Q: An isoleucine sits between two glycines in a loop of the target. What protein is this, and what binder do we start from?

A: The target is a carboxypeptidase regulatory-like domain-containing protein from Curvibacter, and the binder is a 72-residue minibinder. All structures and binding effects here are computed, not measured, and may be mistaken.

Q: Here is the target sequence: MWGVLWLAGCGGLSLANASDLPAVRQQGGIEYLSGGIGLEESTAIDTESRKWPLTLLFSAKRWQRSVYTADAKVSLRDGHGKLLLQMQADGPFLLLRLAPGTYAVEATLNGKPLQQRIVLKKGEPARVVFVWPEAPTDEPAQD

And here is the starting binder: GYRVEREREGSIAALVFEDLETGEEVAYAVTEEEAKKLIKKFLKKQLGKNFKLTEVSKSDNLEIYDAKKLSN

This is the structural model for those sequences.
């Protein structure tokens, strides 16, 4: 019986404080926060995400359900293709403080890239979910 | 404490952590190379730096452990 049941047990109403959050880091003038390993940390980040203009959530389909991933490699580019940030996620969440504008995000898990184009507008927090359609395997794909 | 299940499927591991006191579960899909690191990271955050893993069962593609916080 495998599955993701953690959301029901944690509740989105828990008060999360700053001491439960991973450190905010900076690369090239862009603040970001990544994490979500552990029940208290994931709750704290989910609550904090409402204050950030962009939240990325990384998941994979397993057992006909979406489960968190923890080690996606992320590349963020602006609307002109300039690389702004490159990092490996420290859990299923990545919060990004970005100005309004157009961005391209590439997230790679086990060599499988996914890409999404994101438009951020002032005062409109965005949440973007990456879903790898099946857990990556080393077996050859055959069609 | 926790029950940890690690299921391998090629180069990917599915990890399930069950809190044995509350029954709450959380699951992660990670590369096999990162599975041991994530298990340690999760358990350290939930149980502190002093914990013991005990193998409950092991088959070709599934390992199950119990994790207990050690008393100081």
């Amino acid at each position: 019986m495998w599955g993701v049941l953690w959301l029901a047990g944690c509740g989105g109403l828990s008060l999360a404080n700053a001491s439960d959050l991973p450190a905010v880091r900076q690369q090239g003038g862009i603040e970001y926060l990544s994490g979500g390993i552990g029940l208290e940390e994931s709750t704290a980040i989910d609550t904090e995400s409402r204050k950030w203009p962009l939240t990325l959530l990384f998941s994979a389909k397993r057992w006909q359900r979406s489960v968190y991933t923890a080690d996606a490699k992320v590349s963020l580019r602006d609307g002109h293709g300039k690389l702004l940030l490159q990092m490996q996620a420290d859990g299923p969440f990545l919060l990004l403080r970005l100005a309004p504008g157009t961005y391209a995000v590439e997230a790679t898990l086990n060599g499988k890239p996914l890409q999404q184009r994101i438009v951020l507008k002032k005062g409109e927090p965005a949440r973007v979910v990456f879903v790898w359609p099946e857990a990556p395997t080393d077996e050859p794909a055959q069609d | 404490g926790y029950r940890v299940e690690r299921e391998r499927e090629g180069s990917i591991a599915a990890l399930v952590f069950e809190d044995l006191e509350t029954g709450e579960e959380v699951a992660y899909a990670v590369t096999e190379e990162e599975a041991k690191k994530l298990i340690k990271k999760f358990l350290k955050k939930q149980l502190g730096k002093n914990f013991k893993l005990t193998e409950v069962s092991k088959s070709d593609n599934l390992e199950i452990y119990d994790a207990k916080k050690l008393s100081n």

The first design changes the binder's alanine 14 to leucine, alanine 29 to leucine and threonine 31 to serine. Ala14 touches the target's Trp63, Ala29 pairs backbones with its Tyr68, and Thr31 contacts its Asp71 and Asn110. Is this a downgrade?

A: No, a predicted upgrade, and all three carry forward. Leu14 rests against the target's Arg62 and Val67. Leu29 reaches Arg62 and Thr69 and adds a backbone hydrogen bond to Ala70. Ser31 keeps the hydrogen bonds to Asp71 but loses Asn110. The leucines probably fill space that alanine leaves open, though no substitution is isolated.

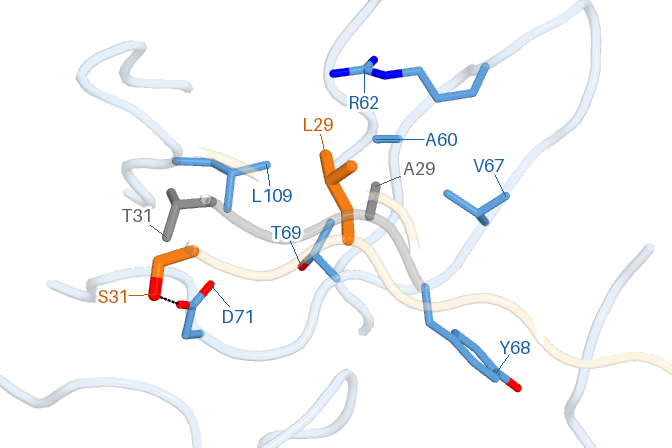
Alanine 29 to leucine and threonine 31 to serine, with old side chains gray, new ones orange, and target residues including Arg62, Thr69 and Asp71 blue. Dashes in these pictures mark polar contacts in a single prediction; the text follows the consensus of the predictions, so the two can differ.

Q: Is the binder improved by glutamate 25 to tyrosine, phenylalanine 42 to leucine and glutamine 46 to lysine? Glu25 forms a salt bridge with the target's Arg65, Phe42 covers its Ile37 and Gly38, and Gln46 hydrogen-bonds to its Leu39 backbone.

A: It appears not; predicted binding worsens sharply, with no reliable placement on the target. Disturbing two neighbouring contacts along the Ile37 loop may be responsible.

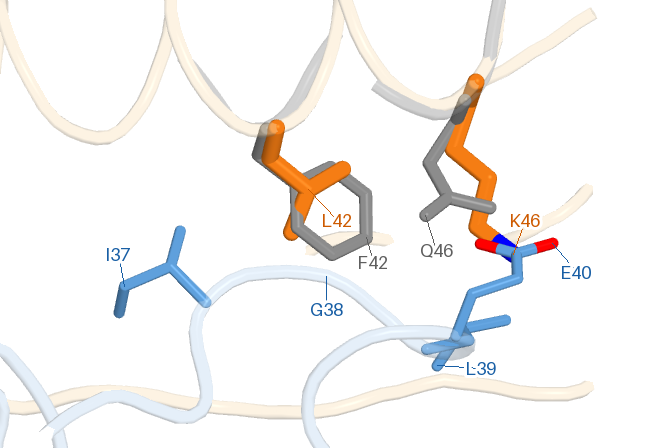
Glutamine 46 to lysine and phenylalanine 42 to leucine, overlaid on the earlier pose beside the target's Ile37 to Glu40.

Q: With lysine 41 to leucine and phenylalanine 42 to leucine, does it bind more tightly than the best design so far? Both original residues lie against the target's Ile37.

A: No; predicted binding is much weaker, and the pose is uncertain. Leucine is hydrophobic too, but may not replace a flat ring lying over glycine. The lysine substitution could also contribute.

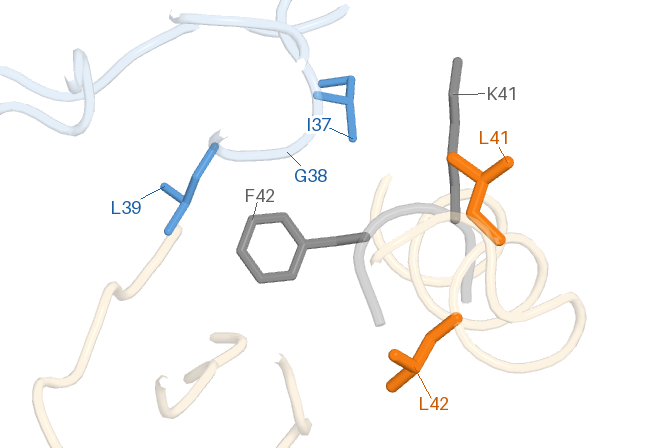
Phenylalanine 42 to leucine and lysine 41 to leucine, overlaid on the earlier pose near the target's Ile37, Gly38 and Leu39.

Q: What would you anticipate from tyrosine 28 to leucine and leucine 29 to phenylalanine? Tyr28 hydrogen-bonds to the target's Gly36 and Gly38 backbone and touches Ile37, Tyr68 and Pro92; Leu29 lies against its Arg62 and Thr69.

A: A steep predicted decline, without a trustworthy pose. Leucine lacks tyrosine's ring and hydroxyl, and phenylalanine may crowd position 29.

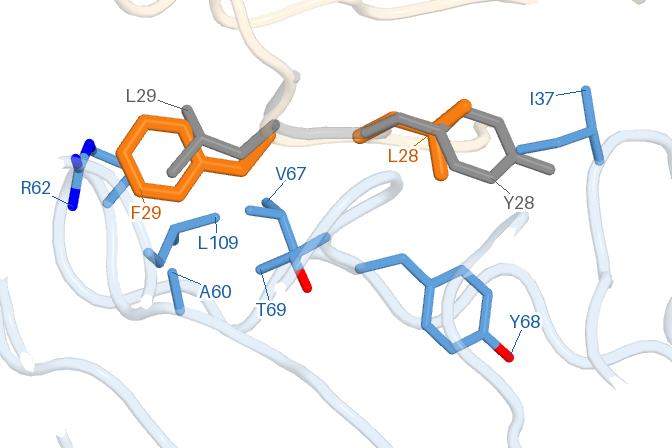
Leucine 29 to phenylalanine and tyrosine 28 to leucine, overlaid on the earlier pose near the target's Ile37, Arg62 and Tyr68.

Q: Choose a label for glutamate 7 to leucine, glutamate 25 to alanine and glutamine 46 to asparagine: beneficial, detrimental or neutral. Glu7 has no stable contact, Glu25 pairs with the target's Arg65, and Gln46 meets its Leu39.

A: Detrimental, by prediction, though less severely, and the pose is again unresolved. Asparagine, one carbon shorter, may not reach the Leu39 backbone.

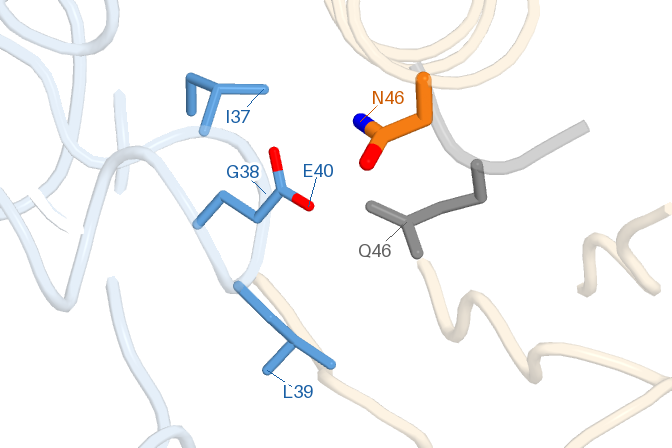
Glutamine 46 to asparagine beside the target's Gly38, Leu39 and Glu40.

Q: How do tyrosine 2 to isoleucine, leucine 14 to aspartate and glutamate 25 to methionine look? Tyr2 grazes the target's Leu39, Leu14 touches its Arg62 and Val67, and Glu25 pairs with its Arg65.

A: Unremarkable, with predicted binding about unchanged, so none is kept. Asp14 forms a salt bridge with Arg62, Met25 brushes Leu39, and Ile2 makes no lasting contact. The new charge pair may offset lost packing. The Arg65 bridge seems dispensable, making it an unlikely sole cause of the earlier declines.

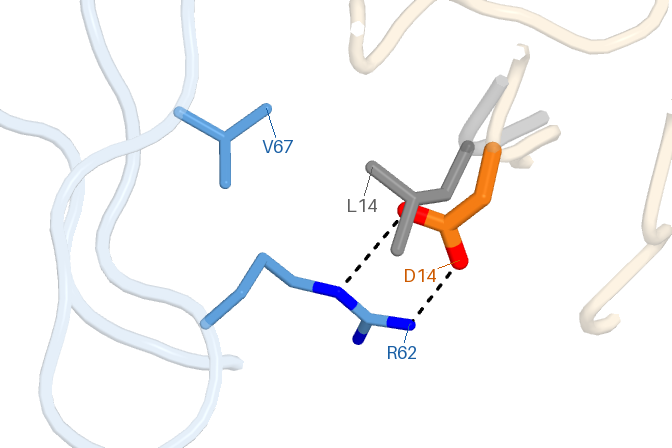
Leucine 14 to aspartate beside the target's Arg62 and Val67.

Q: Should alanine 27 to lysine, serine 31 to alanine and glutamine 46 to glutamate count as a downgrade? Ala27 contacts the target's Val67 and Tyr68, Ser31 its Asp71, and Gln46 its Leu39.

A: Yes, a large predicted downgrade, with no dependable pose. Lysine may crowd the paired strands, alanine lacks serine's hydroxyl, and glutamate cannot donate glutamine's hydrogen bond. Any of these could matter.

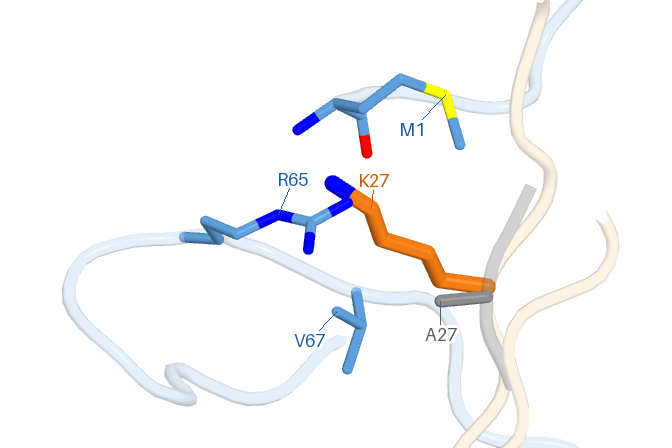
Alanine 27 to lysine, overlaid on the earlier pose near the target's Arg65 and Val67.

Q: Do glutamate 25 to proline, valine 26 to alanine and tyrosine 28 to tryptophan improve it? Glu25 meets the target's Arg65, Val26 its Leu39 and Tyr68, and Tyr28 its Ile37 loop.

A: Apparently not; predicted binding falls steeply and no clear pose emerges. Proline can distort a strand, alanine offers less packing, and tryptophan may not fit where tyrosine does.

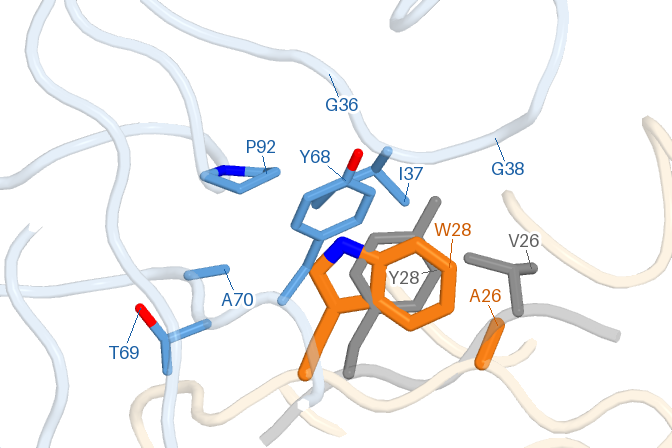
Tyrosine 28 to tryptophan and valine 26 to alanine near the target's Ile37, Tyr68 and Pro92.

Q: Is binding tighter with glutamate 9 to tryptophan, tyrosine 28 to valine and leucine 38 to methionine? Glu9 forms a salt bridge with the target's Arg62, while Tyr28 and Leu38 touch its Ile37.

A: No; it is predicted to be far weaker, with the placement unsettled. Every Tyr28 replacement so far accompanies a large decline, suggesting its ring and hydroxyl matter, although other substitutions always come along.

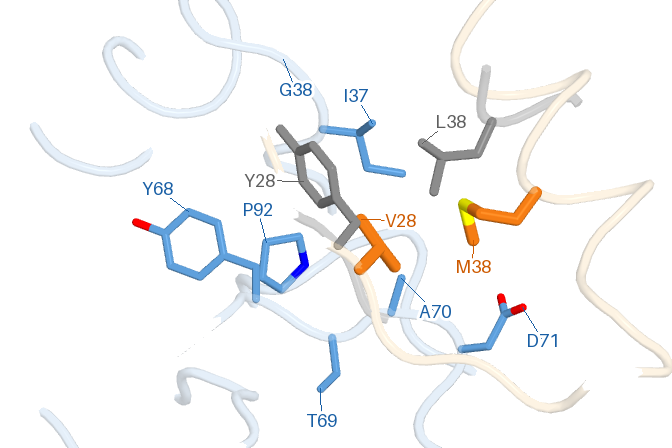
Tyrosine 28 to valine and leucine 38 to methionine near the target's Ile37, Tyr68 and Ala70.

Q: What do you expect from glutamate 7 to methionine, glutamate 9 to valine and lysine 45 to glutamine? Glu7 has no regular partner, Glu9 pairs with the target's Arg62, and Lys45 with its Glu41 and Ile37 backbone.

A: A large predicted decline, without a credible pose. The charges behind two salt bridges disappear together, which plausibly explains it.

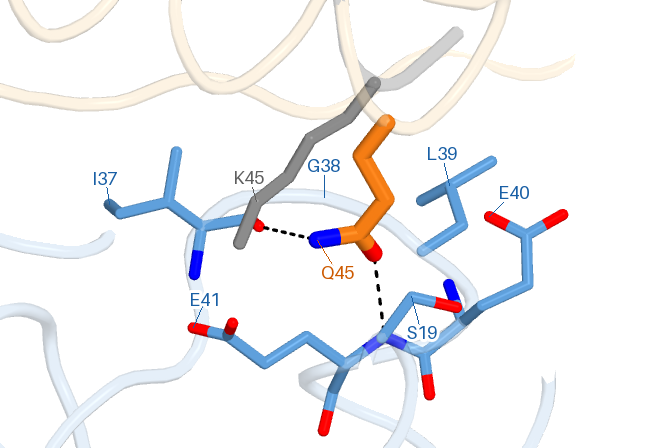
Lysine 45 to glutamine near the target's Ile37, Glu40 and Glu41.

Q: Which label suits tyrosine 2 to valine, glutamate 7 to lysine and phenylalanine 42 to isoleucine? Tyr2 skims the target's Leu39, Glu7 makes no consistent contact, and Phe42 covers the target's Ile37 and Gly38.

A: Strongly detrimental in the prediction, with no well-defined pose. Phe42 is the only substantial contact changed, so losing its ring is the likeliest cause, though Lys7 might also repel the target's Arg62.

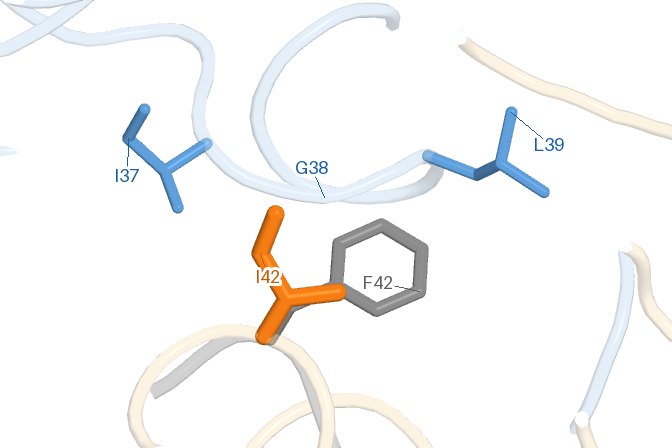
Phenylalanine 42 to isoleucine beside the target's Ile37, Gly38 and Leu39.

Q: How do valine 16 to leucine and leucine 29 to isoleucine look? Val16 has no persistent contact; Leu29 touches the target's Arg62 and Thr69 and pairs backbones with Tyr68 and Ala70.

A: Very promising: predicted binding improves greatly, and both carry forward. Ile29 keeps the backbone bonds and trades Arg62 for Val67. The binder's Leu38 gains the target's Ala70, while its Glu25 and Ala27 lose contacts. Leu16 still stays off the target. These shifts do not explain so large a gain; better packing within the binder is one possibility.

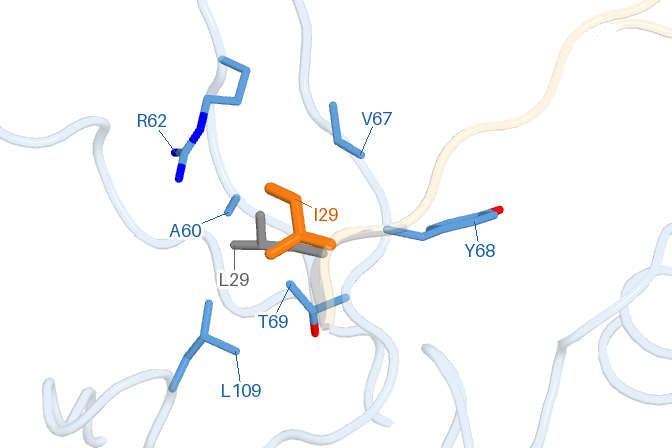
Leucine 29 to isoleucine near the target's Arg62, Val67 and Thr69.

Q: Are alanine 27 to lysine and valine 30 to serine a downgrade? Ala27 now only grazes the target's Arg65, Val67 and Tyr68, and Val30 rests on its Ala70.

A: Yes, a severe one by prediction, with the pose in doubt. Lysine may again be too bulky, or repel Arg65, while serine gives up hydrophobic packing.

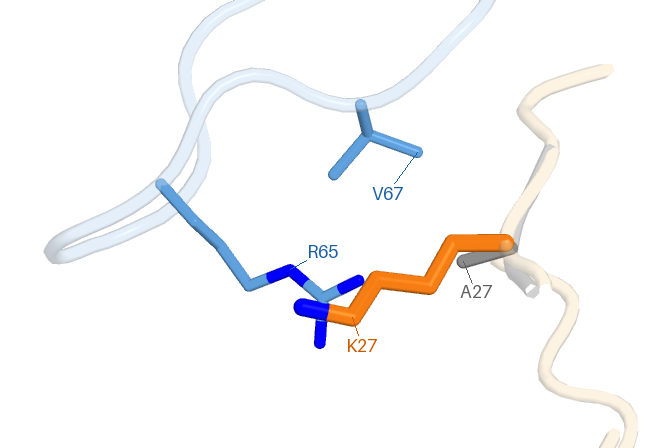
Alanine 27 to lysine, overlaid on the earlier pose beside the target's Arg65 and Val67.

Q: Is the binder improved by isoleucine 12 to methionine, isoleucine 29 to leucine and lysine 49 to glycine? Ile12 touches the target's Asn110, Ile29 its Val67 and Thr69, and loop residue Lys49 nothing consistently.

A: It appears so; predicted binding improves, and all three are kept. Met12 reaches Leu109 as well as Asn110, so its length may help. Leu29 retains just its backbone bonds, Ala27 regains Val67 and Tyr68, and Gly49 has no stable contact. Since returning to Leu29 is tolerated, the earlier gain may owe more to Leu16.

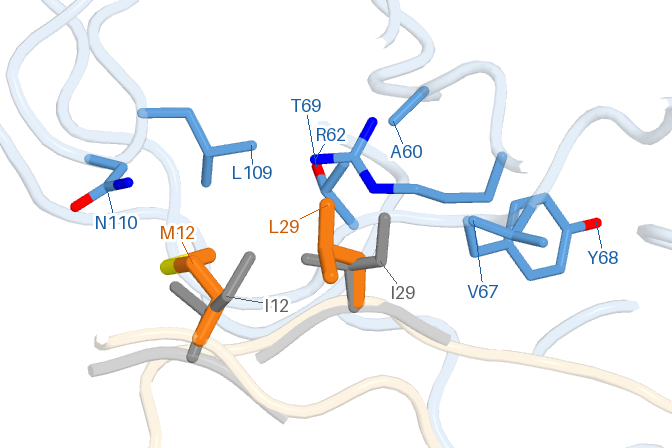
Isoleucine 29 to leucine and isoleucine 12 to methionine near the target's Val67, Leu109 and Asn110.

Q: Does it bind more tightly with alanine 13 to serine, glutamate 34 to glutamine and lysine 69 to leucine? Of these, only Glu34 brushes the target, at Asp71.

A: No, predicted binding is essentially unchanged, and none is kept. Gln34 still only brushes Asp71, probably too lightly for removing a like charge to matter.

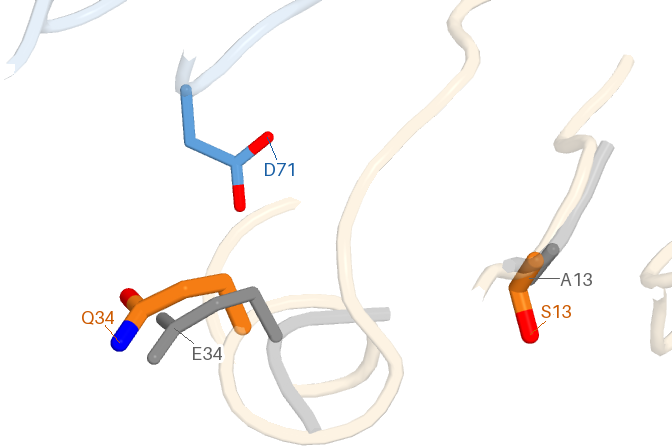
Glutamate 34 to glutamine and alanine 13 to serine, with the target's Asp71.

Q: What would you anticipate from glutamate 32 to valine, glutamate 34 to glutamine and glutamate 55 to leucine? Again only Glu34 grazes the target's Asp71.

A: Essentially no predicted change, so the best design so far stands. Val32 and Leu55 find no partner, so their hydrophobic surface presumably goes unused.

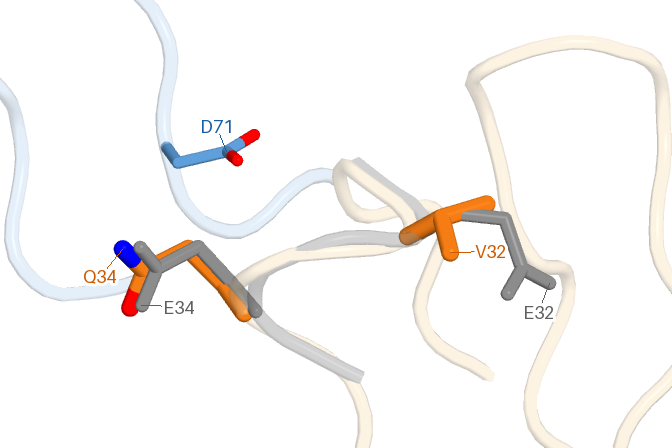
Glutamate 34 to glutamine and glutamate 32 to valine, with the target's Asp71.

Q: What label fits arginine 6 to isoleucine with glutamate 34 to glutamine? Arg6 lies outside the interface, and Glu34 at its edge by the target's Asp71.

A: Neutral, as predicted, and neither is kept. Ile6 gains no contact, and Gln34 stays marginal.

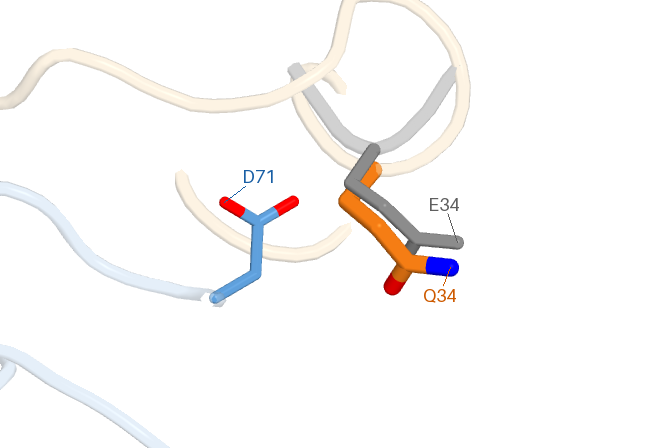
Glutamate 34 to glutamine beside the target's Asp71.

Q: How do arginine 6 to isoleucine, glutamate 32 to valine and glutamate 34 to glutamine look together? Only Glu34 skims the target's Asp71.

A: Unremarkable, with predicted binding unchanged, and they are dropped. Contacts stay the same, suggesting these positions are too peripheral to matter.

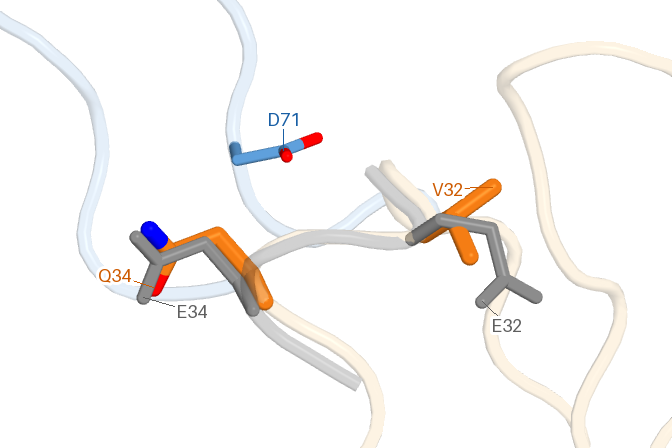
Glutamate 34 to glutamine and glutamate 32 to valine near the target's Asp71.

Q: Which design is best overall?

A: The one that introduces Met12 and Gly49, which also carries Leu14, Leu16, Leu29 and Ser31. It is predicted to bind far better than the start, with a confidently modelled interface. Its sequence is: GYRVEREREGSMALLLFEDLETGEEVAYLVSEEEAKKLIKKFLKKQLGGNFKLTEVSKSDNLEIYDAKKLSN

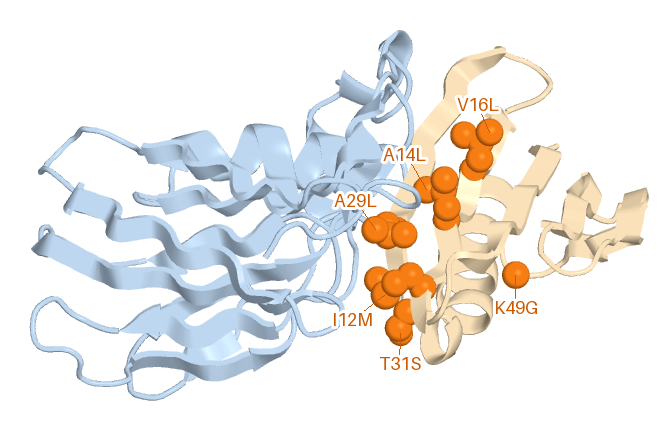
The final complex, with the target pale blue, the binder pale orange, and side chains that differ from the start as orange spheres.

Q: What does this target want from a binder?

A: The predictions favor a binder strand paired with the target's Tyr68 and Ala70 backbone. Along it, they favor valines at 26 and 30, a small residue at 27, tyrosine at 28, leucine or isoleucine at 29, and a hydroxyl at 31 for the target's Asp71.

They also favor a helix covering the target's Ile37 loop, with the binder's Phe42 ring flanked by Leu38 and Lys41, and Gln46 reaching the target's Leu39 backbone. The binder's Glu9 and Lys45 complement the target's Arg62 and Glu41. Met12, Leu14 and Leu16 accompany predicted gains, though aspartate is tolerated at 14.

Substitutions come in groups, so individual roles remain inferences. Still, the predictions argue against replacing the binder's Tyr28, Phe42 or Gln46, putting lysine at 27, or removing the charges at 9 and 45, and they offer nothing for adding hydrophobic residues at 6, 32, 55 or 69.